# An antibody Fv against a DUF3783 domain-containing protein

The starting design is an antibody Fv that sits across helices and neighbouring loops of a DUF3783 domain-containing protein from Oscillospiraceae.

Target: MTKVLLYNIEKGKAAKIKMLCHKLNIASQTVSKEEFGLKLKSLLGLDDDKTVKADSDFDEEMLYLADFYGAMLNIFLNQLKRQKTPVALKAVKTDTNIEFTSYELYREISAEREVLNNK

Starting design: VH: QVQLVQSGAEVKKPGSSVKVSCKASGYTFTTGLLSWVRQAPGQGLEYLGYIFALLDVSNYNDKFKGRVTITADKSTSTAYMELSSLRSEDTAVYYCARQKRPTDPNGLDVWGQGTMVTVSS VL: DVVMTQSPLSLPVTLGQPASISCRSSQSLLNTNGDTLLYWFQQRPGQSPRRLIYKASIRSSGVPDRFSGSGSGTDFTLKISRVEAEDVGVYYCMQDLFWPITFGQGTKLEIK

Here is the predicted structure of the unmutated complex.
């Protein structure tokens, strides 16, 4: 199922992003800080593992984009910009990153951004 | 009944522009994707791009970069494809085709009748 | 762009005999949700394309059960169990997992 996970996004901004998802018939979910140590796989309901890793906190806005295909990603990203709700950290679901916790994903894509910025 | 009805055939000179219309009926036009596909005589199918009228979002195949514009009029449930700087290679039948929703994996399930565009001196 | 390669490009068939058309994609068409975004279209002479098969194996409404789609990953097949005169035309595979939509070259089915 196509779904967007929202992290650390202010209530009004999150409401706009969730409305966009609704217009696209995309599910959306705000992830609470208590869930940052849970595997993304488990957050998406793909297993029953409720293990939460300790020390899994971060404050930066992030989006996790699950099961997008065709024109949907173009439409979603274009509209984020157009409605002035940009989110700097975004990741598309892969077979590799689904095994991360939200915190581990944050660490990975933050590290990638640092490498690209220092090119 | 879902229908896509296109405007009539066009004969154009090189360097000019053409605008083809596609009127949709029998479904909610604004929540669907409307795509354009062309077919040169005796050739295969080539994708041009789409419009999502609800949010007024369009995107184009890079092969036509800068020459194609796809728009929609929500009040008349009509999409338009405009191709500029026409060349003889643009001679083709132009089809509109819809996908019921962006999240609908059913592909291009309804097609218009096609519009022949001939580019000749 | 994802390259879609069809074979054969020309397929003469005797009426009542089976036909098989192959399509290969340059990338897997399996989405992470388990859907395979591979489609088959029929274009009869002088007509618009008509969707036959979606999600690799699901027949469109009104398509006879002599048409079937199969395959996974990168290799796909359209089969016609018994070719009829009305099946003459060009058959295209298409993918819609990756932007932009791409089509195979087409397979022209003829009665010999």
């Amino acid at each position: 199922m196509t779904k967007v996970l929202l992290y650390n996004i202010e209530k009004g901004k999150a409401a706009k992003i969730k409305m966009l998802c609704h217009k696209l018939n995309i599910a959306s979910q705000t992830v609470s800080k208590e869930e940052f140590g849970l595997k993304l796989k488990s957050l998406l309901g793909l297993d029953d593992d409720k293990t939460v890793k300790a020390d899994s906190d971060f404050d930066e806005e992030m989006l996790y984009l699950a099961d997008f295909y065709g024109a949907m990603l173009n439409i979603f990203l274009n509209q984020l910009k157009r409605q002035k709700t940009p989110v700097a950290l975004k990741a598309v679901k892969t077979d590799t990153n689904i095994e991360f916790t939200s915190y581990e994903l944050y660490r990975e894509i933050s590290a990638e951004r640092e490498v690209l910025n220092n090119k | 009944q879902v229908q896509l009805v296109q405007s009539g055939a066009e004969v154009k000179k090189p360097g000019s522009s053409v605008k083809v219309s596609c009127k949709a009926s029998g479904y909610t036009f604004t929540t669907g994707l409307l795509s354009w596909v062309r077919q040169a005589p005796g050739q295969g199918l080539e994708y041009l791009g789409y419009i999502f009228a609800l949010l007024d979002v369009s995107n184009y195949n890079d092969k036509f970069k800068g020459r194609v514009t796809i728009t929609a009029d929500k009040s008349t449930s009509t999409a338009y494809m405009e191709l500029s700087s026409l060349r003889s290679e643009d001679t083709a039948v132009y089809y509109c085709a819809r996908q019921k929703r962006p999240t609908d994996p059913n592909g291009l399930d309804v097609w218009g009748q096609g519009t022949m565009v001939t580019v000749s001196s | 762009d994802v390259v879609m390669t069809q074979s054969p490009l020309s397929l003469p068939v005797t009426l009542g005999q089976p036909a098989s058309i192959s399509c290969r994609s340059s990338q897997s068409l399996l989405n992470t949700n388990g859907d395979t975004l591979l489609y088959w279209f029929q274009q009869r002479p002088g007509q618009s394309p008509r969707r036959l098969i979606y999600k690799a194996s699901i027949r469109s409404s009104g398509v006879p059960d002599r048409f079937s789609g199969s395959g996974s990953g990168t290799d796909f097949t359209l089969k016609i169990s018994r070719v009829e005169a009305e099946d003459v035309g060009v058959y295209y595979c298409m993918q819609d997992l990756f932007w932009p939509i791409t089509f195979g070259q087409g397979t022209k089915l003829e009665i010999k």

Binder residues are marked VH or VL and numbered sequentially along each chain; unmarked residues are the target's. CDR-H2 covers the helix running from A71 to R82, with VH Y50, VH F52 and VH V57 gathered around I75. CDR-H3 reaches M72 and I75, while the VL loops meet D67, Y69, G70 and K93.

All structures and outcomes here are a model's predictions, untested by experiment. Each mutant is made from, and compared with, the template: the best design so far.

## CDR-H2 and the loops beside it

The first mutant combines VH F52W and VH P105W. The phenylalanine rests against L24 and I75, while the proline only grazes Y69. This mutant ranks lower. Both tryptophans reach M72, but VH P102 leaves I75 and VH T103 loses its backbone hydrogen bond to Y69, so the added bulk may displace its neighbours.

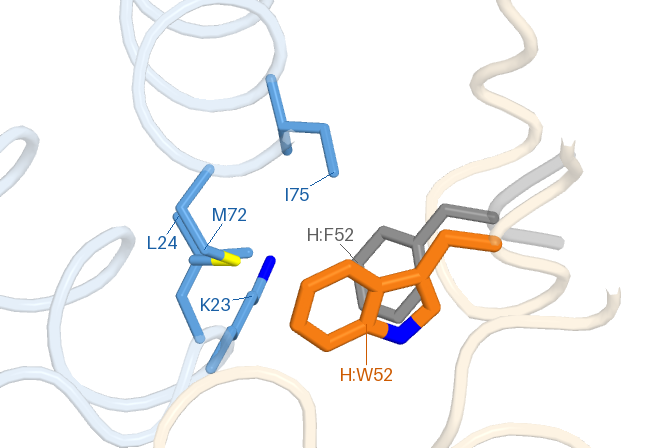
VH F52W beside L24, M72 and I75, with the old side chain gray, the new one orange and target residues blue. Throughout, dashed lines are the polar contacts of just the one model drawn; the text goes by what most predictions agree on, which may be fewer bonds.

Next come VH T103I and VL N31D. The threonine contacts M72 and makes a backbone hydrogen bond to Y69; the asparagine skims D67, F68 and Y69. Predicted binding is far worse. No reliable bound structure emerges, so repulsion between the aspartate and D67 is only a guess.

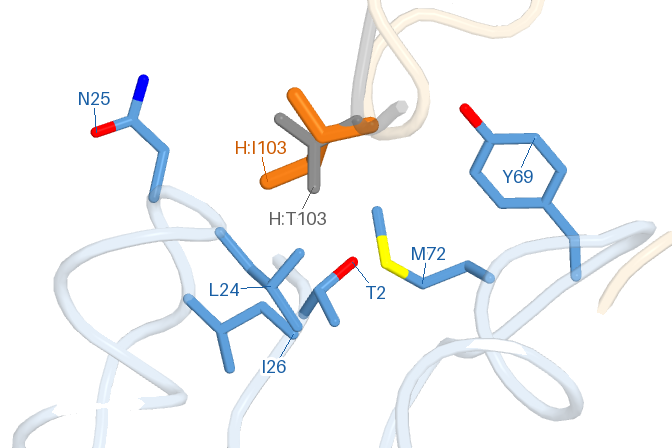
VH T103I with I26, Y69 and M72.

VH F52L alone replaces the ring lying against L24 and I75. It is predicted to boost binding, and the mutant becomes the template. Leucine keeps I75, VH L55 takes over L24, and VH P102 leaves I75. A smaller hydrophobic side chain may let the loop settle more comfortably.

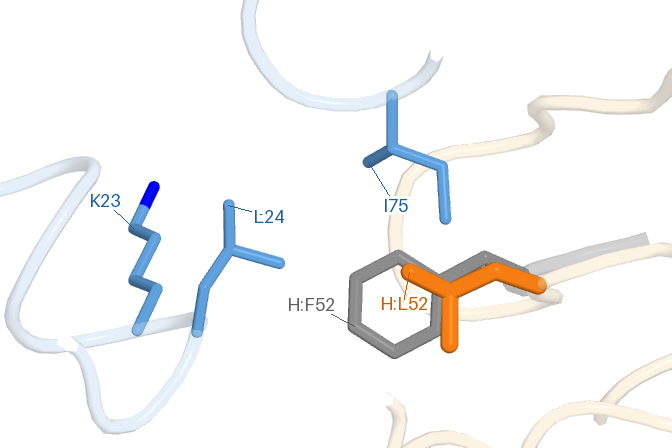
VH F52L with K23, L24 and I75.

VH L55Y is paired with VL N33F. The leucine touches L24 and Q79 and has a backbone hydrogen bond to R82; the asparagine has one to D67. The pair ranks far lower, and the Fv cannot be placed with confidence. The rings may be too bulky, but there are no contacts to confirm it.

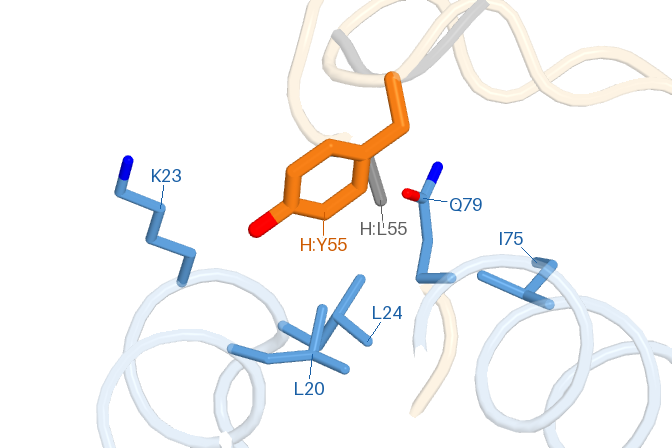
VH L55Y with K23, L24, I75 and Q79.

## Around the target's D67–M72 stretch

VL N31G and VL D96N alter an asparagine that brushes D67, F68 and Y69, and an aspartate whose backbone hydrogen-bonds to that of G70. The mutant ranks higher, and both substitutions are carried forward. Neither new residue engages the target much, although VH N59 gains a hydrogen bond to N74 and CDR-H3 loses contact with Y69. The contacts do not explain the gain; removing a negative charge near D67 might contribute.

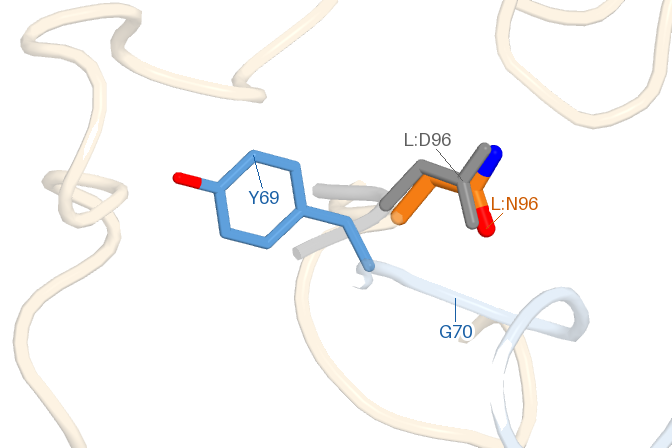
VL D96N next to Y69 and G70.

At the same positions, VL G31H replaces a glycine with no lasting contact, and VL N96D an asparagine that grazes Y69 and G70. Together they are predicted to diminish binding greatly, even though histidine meets D67 and Y69 and hydrogen-bonds to the F68 backbone. Crowding or the restored charge may outweigh those contacts.

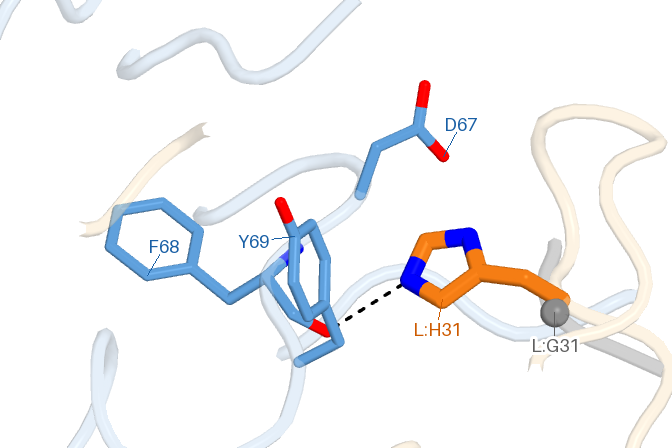
VL G31H with D67, F68 and Y69.

VH T103I now appears alone, at the threonine touching M72. It ranks far lower. Isoleucine keeps M72 and adds T2 and I26, while VH V57 loses I75. The position seems to prefer a smaller, polar side chain, perhaps because a larger one shifts the Fv.

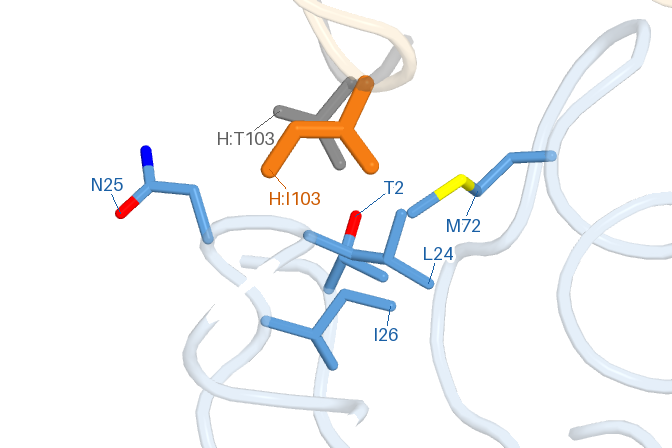
VH T103I with T2, I26 and M72.

Another mutant carries VH D56Q, VL T32W and VL W99Q. The aspartate makes a backbone hydrogen bond to R82, the threonine hydrogen-bonds to D67 and touches K93, and the tryptophan covers A71. It is predicted to bind far worse. Both glutamines preserve the old contacts, but VL W32 lies along K93, T94 and D95 without the D67 bond. That loss, and the loss of VH N59's bond to N74, may matter.

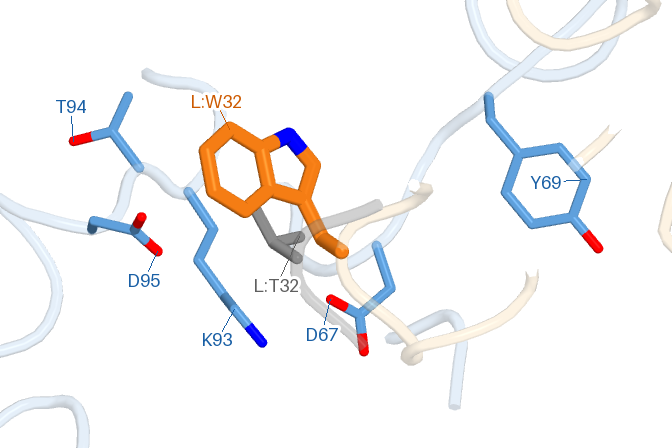
VL T32W with D67, K93, T94 and D95.

## The I75 patch and its rim

VH V57F, VH R101Q and VH P102Y arrive together. The valine contacts I75 and Q79, the arginine skims N25, and the proline touches M72. This mutant is predicted to bind better and becomes the template. The tyrosine nestles among L24, I26, M72 and I75 and hydrogen-bonds to the M72 backbone. The phenylalanine meets I75 and N78, the glutamine still only skims N25, and VH L33 now reaches I75. Fuller burial of the hydrophobic patch is a plausible reason, though this mutant cannot divide the credit.

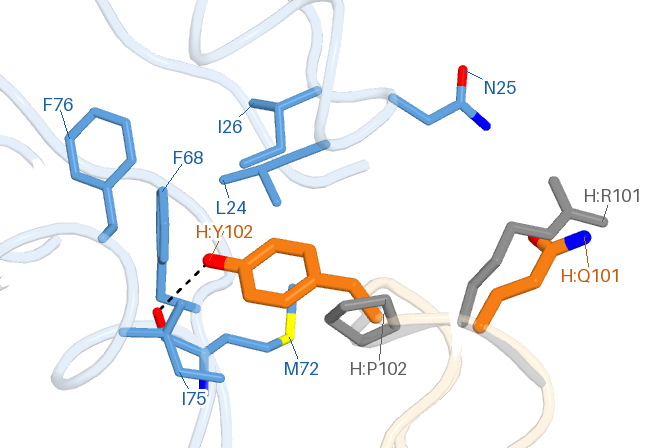
VH P102Y and VH R101Q with L24, N25, I26, M72 and I75.

VH L33A, VH N59S and VL N33K change a leucine on I75, an asparagine hydrogen-bonded to N74, and another that touches D67 and hydrogen-bonds to Y69. The result ranks far lower, with no dependable placement on the target. Disturbing several anchors at once may be the cause.

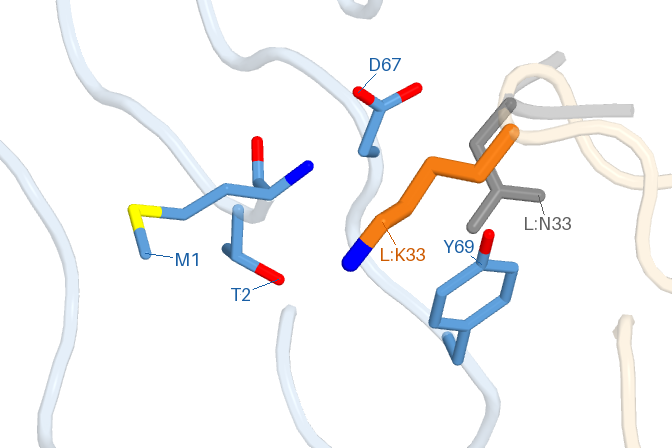
VL N33K with M1, T2, D67 and Y69.

With VH L54E, VL G31I and VL N96L, the old leucine leans on K23, while both VL residues make only glancing contact around Y69. Predicted binding falls sharply. Glutamate forms no steady contact with K23 despite their opposite charges, and neither VL side chain gains a grip. Contacts with I75 and N74 also lapse, suggesting a wider shift.

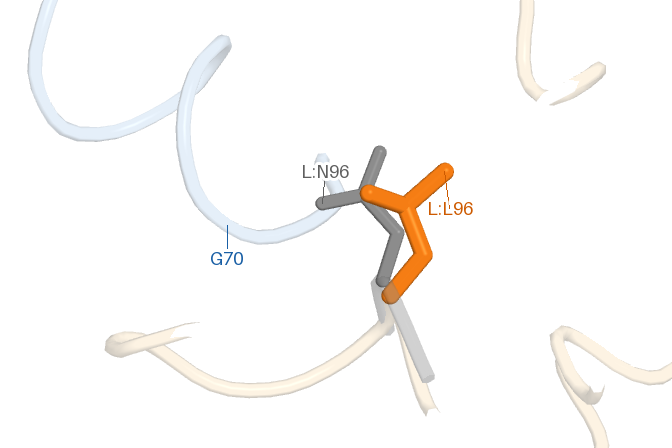
VL N96L near G70.

VH F57V, VL T32S and VL N96D follow. The phenylalanine covers I75 and N78; the threonine engages D67, Y69, K93 and T94; the asparagine brushes Y69 and G70. This combination ranks far lower. Valine keeps the ring's partners and aspartate makes a backbone bond with G70, but serine holds only D67. Threonine's methyl group may help seat CDR-L1, although its effect is not isolated.

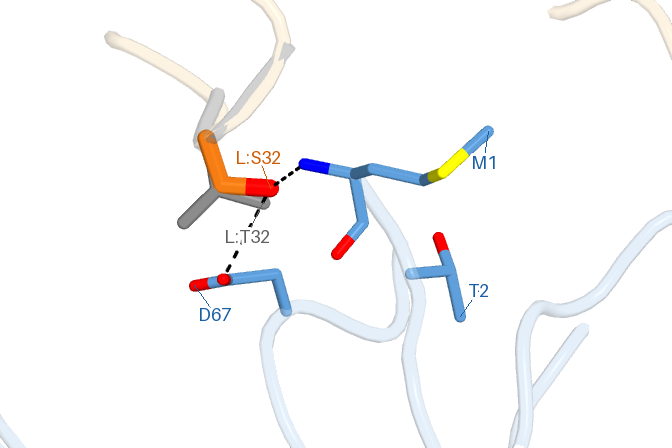
VL T32S with M1, T2 and D67, the old binder laid onto the new pose.

VH Y50F, VH F57S and VL N33L replace a tyrosine on A71 and I75, the ring on I75 and N78, and the asparagine at D67 and Y69. The mutant is predicted to bind worse. VH F50 retains the tyrosine's contacts, but the serine and leucine hardly reach the target. Their lost interactions probably outweigh new CDR-H3 hydrogen bonds to Y69 and L24.

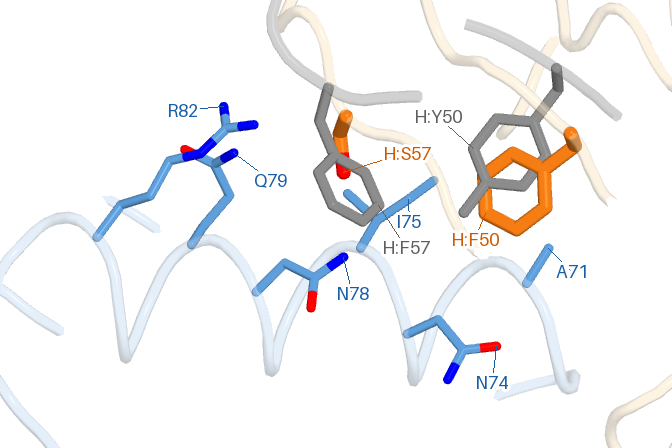
VH Y50F and VH F57S with A71, N74, I75 and N78.

## Both flanks of the target's A71–R82 helix

VH F57L changes the same ring over I75 and N78, while VL L37E changes a leucine against Y69. The pair ranks far lower. VH L57 keeps both partners, but the glutamate leaves Y69, and VH contacts with K23 and I26 disappear. A charged group is probably a poor neighbour for Y69's ring.

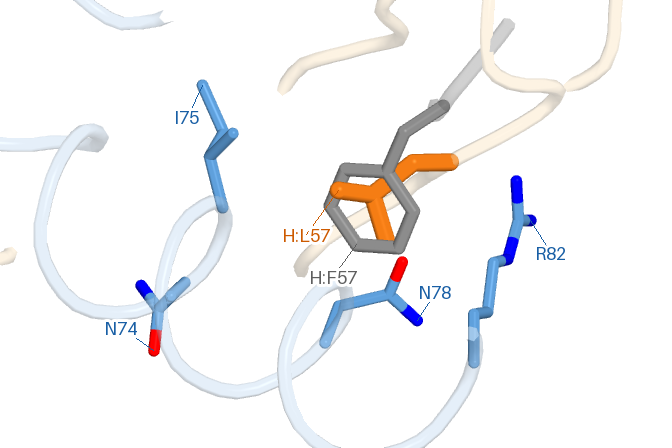
VH F57L with N74, I75, N78 and R82.

VH F57V, VH Y102P and VL N96D restore starting residues in place of the ring on I75 and N78, the tyrosine in the hydrophobic patch, and the asparagine near G70. They are predicted to diminish binding. Valine now touches only Q79 and proline only M72, which suggests that covering I75 matters.

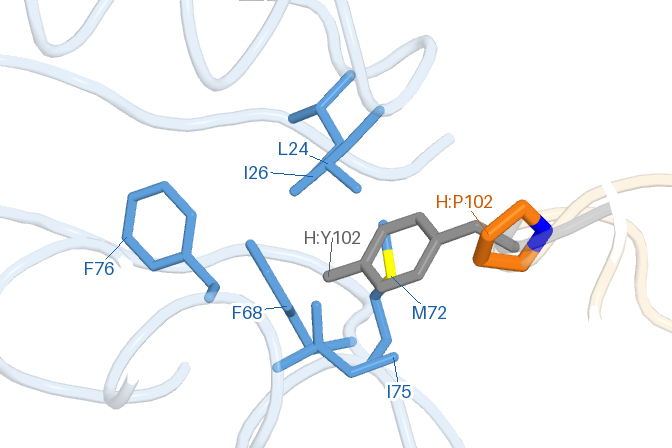
VH Y102P with L24, I26, M72 and I75.

VH L55Q and VL L37I exchange the leucine against L24 and Q79 and the one against Y69. Binding is predicted to be far worse. Glutamine hydrogen-bonds to Q79 but gives up L24, isoleucine loses Y69, and VH N59's bond to N74 breaks. The new polar contact apparently cannot repay these losses.

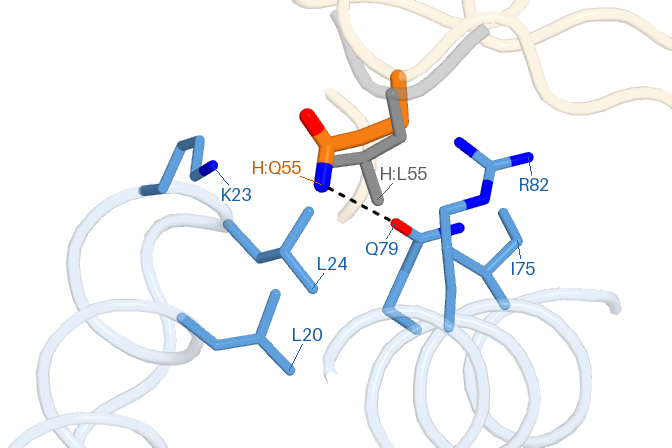
VH L55Q with L24, Q79 and R82.

VH Q101R alone replaces a glutamine that just brushes N25. It ranks far lower. Arginine finds no stable partner, and although CDR-H3 gains hydrogen bonds to Y69, VH L33 loses I75, VH L54 loses K23 and VH Y102 loses I26. Glutamine may therefore act indirectly, helping the surrounding loops sit well.

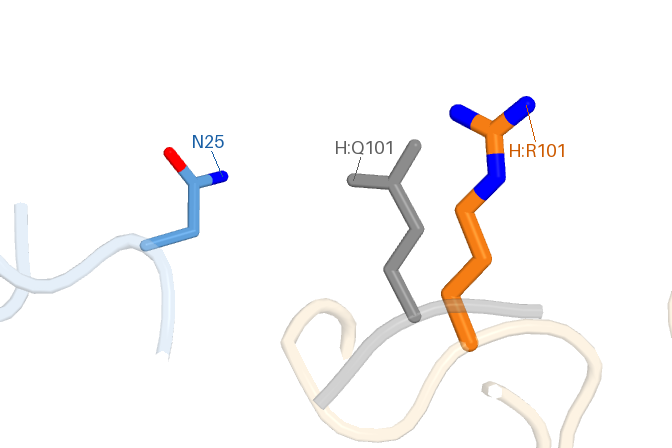
VH Q101R near N25.

## The whole interface

The best design overall carries VH F52L, VH V57F, VH R101Q, VH P102Y, VL N31G and VL D96N. It ranks far higher than the start, and its interface is predicted with confidence.

Final design: VH: QVQLVQSGAEVKKPGSSVKVSCKASGYTFTTGLLSWVRQAPGQGLEYLGYILALLDFSNYNDKFKGRVTITADKSTSTAYMELSSLRSEDTAVYYCARQKQYTDPNGLDVWGQGTMVTVSS VL: DVVMTQSPLSLPVTLGQPASISCRSSQSLLGTNGDTLLYWFQQRPGQSPRRLIYKASIRSSGVPDRFSGSGSGTDFTLKISRVEAEDVGVYYCMQNLFWPITFGQGTKLEIK

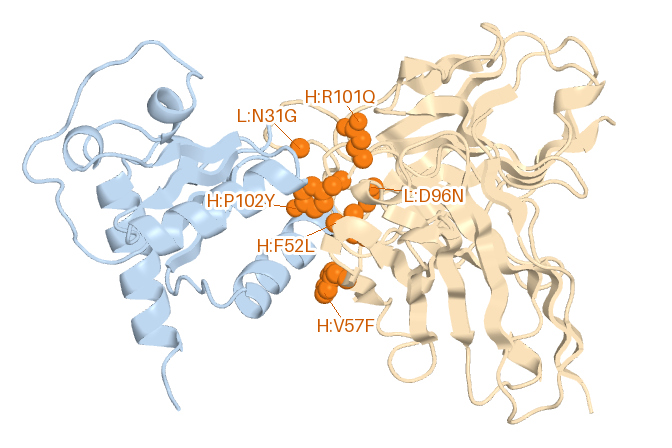
The final complex, with the target pale blue, the binder pale orange and side chains that differ from the start as orange spheres.

The predictions favor a fitted hydrophobic cover over L24, I26, M72 and I75: aromatic rings at VH 50, VH 57 and VH 102, and leucines at VH 33, VH 52 and VH 55. Around it, they favor compact hydrogen-bonding residues, with VH N59 facing N74, VL T32 facing D67 and VL N33 facing Y69. Leucines at VH 54 and VL 37 support K23 and Y69.

Single substitutions give the clearest evidence, favoring leucine over phenylalanine at VH 52, glutamine over arginine at VH 101, and threonine over isoleucine at VH 103. Grouped substitutions argue more tentatively for keeping VL G31 and VL N96, and for avoiding charge at VL 37 or bulk at VL 32 and VL 33. Added contacts alone are a poor guide, since several larger side chains touch more of this target in mutants that rank lower.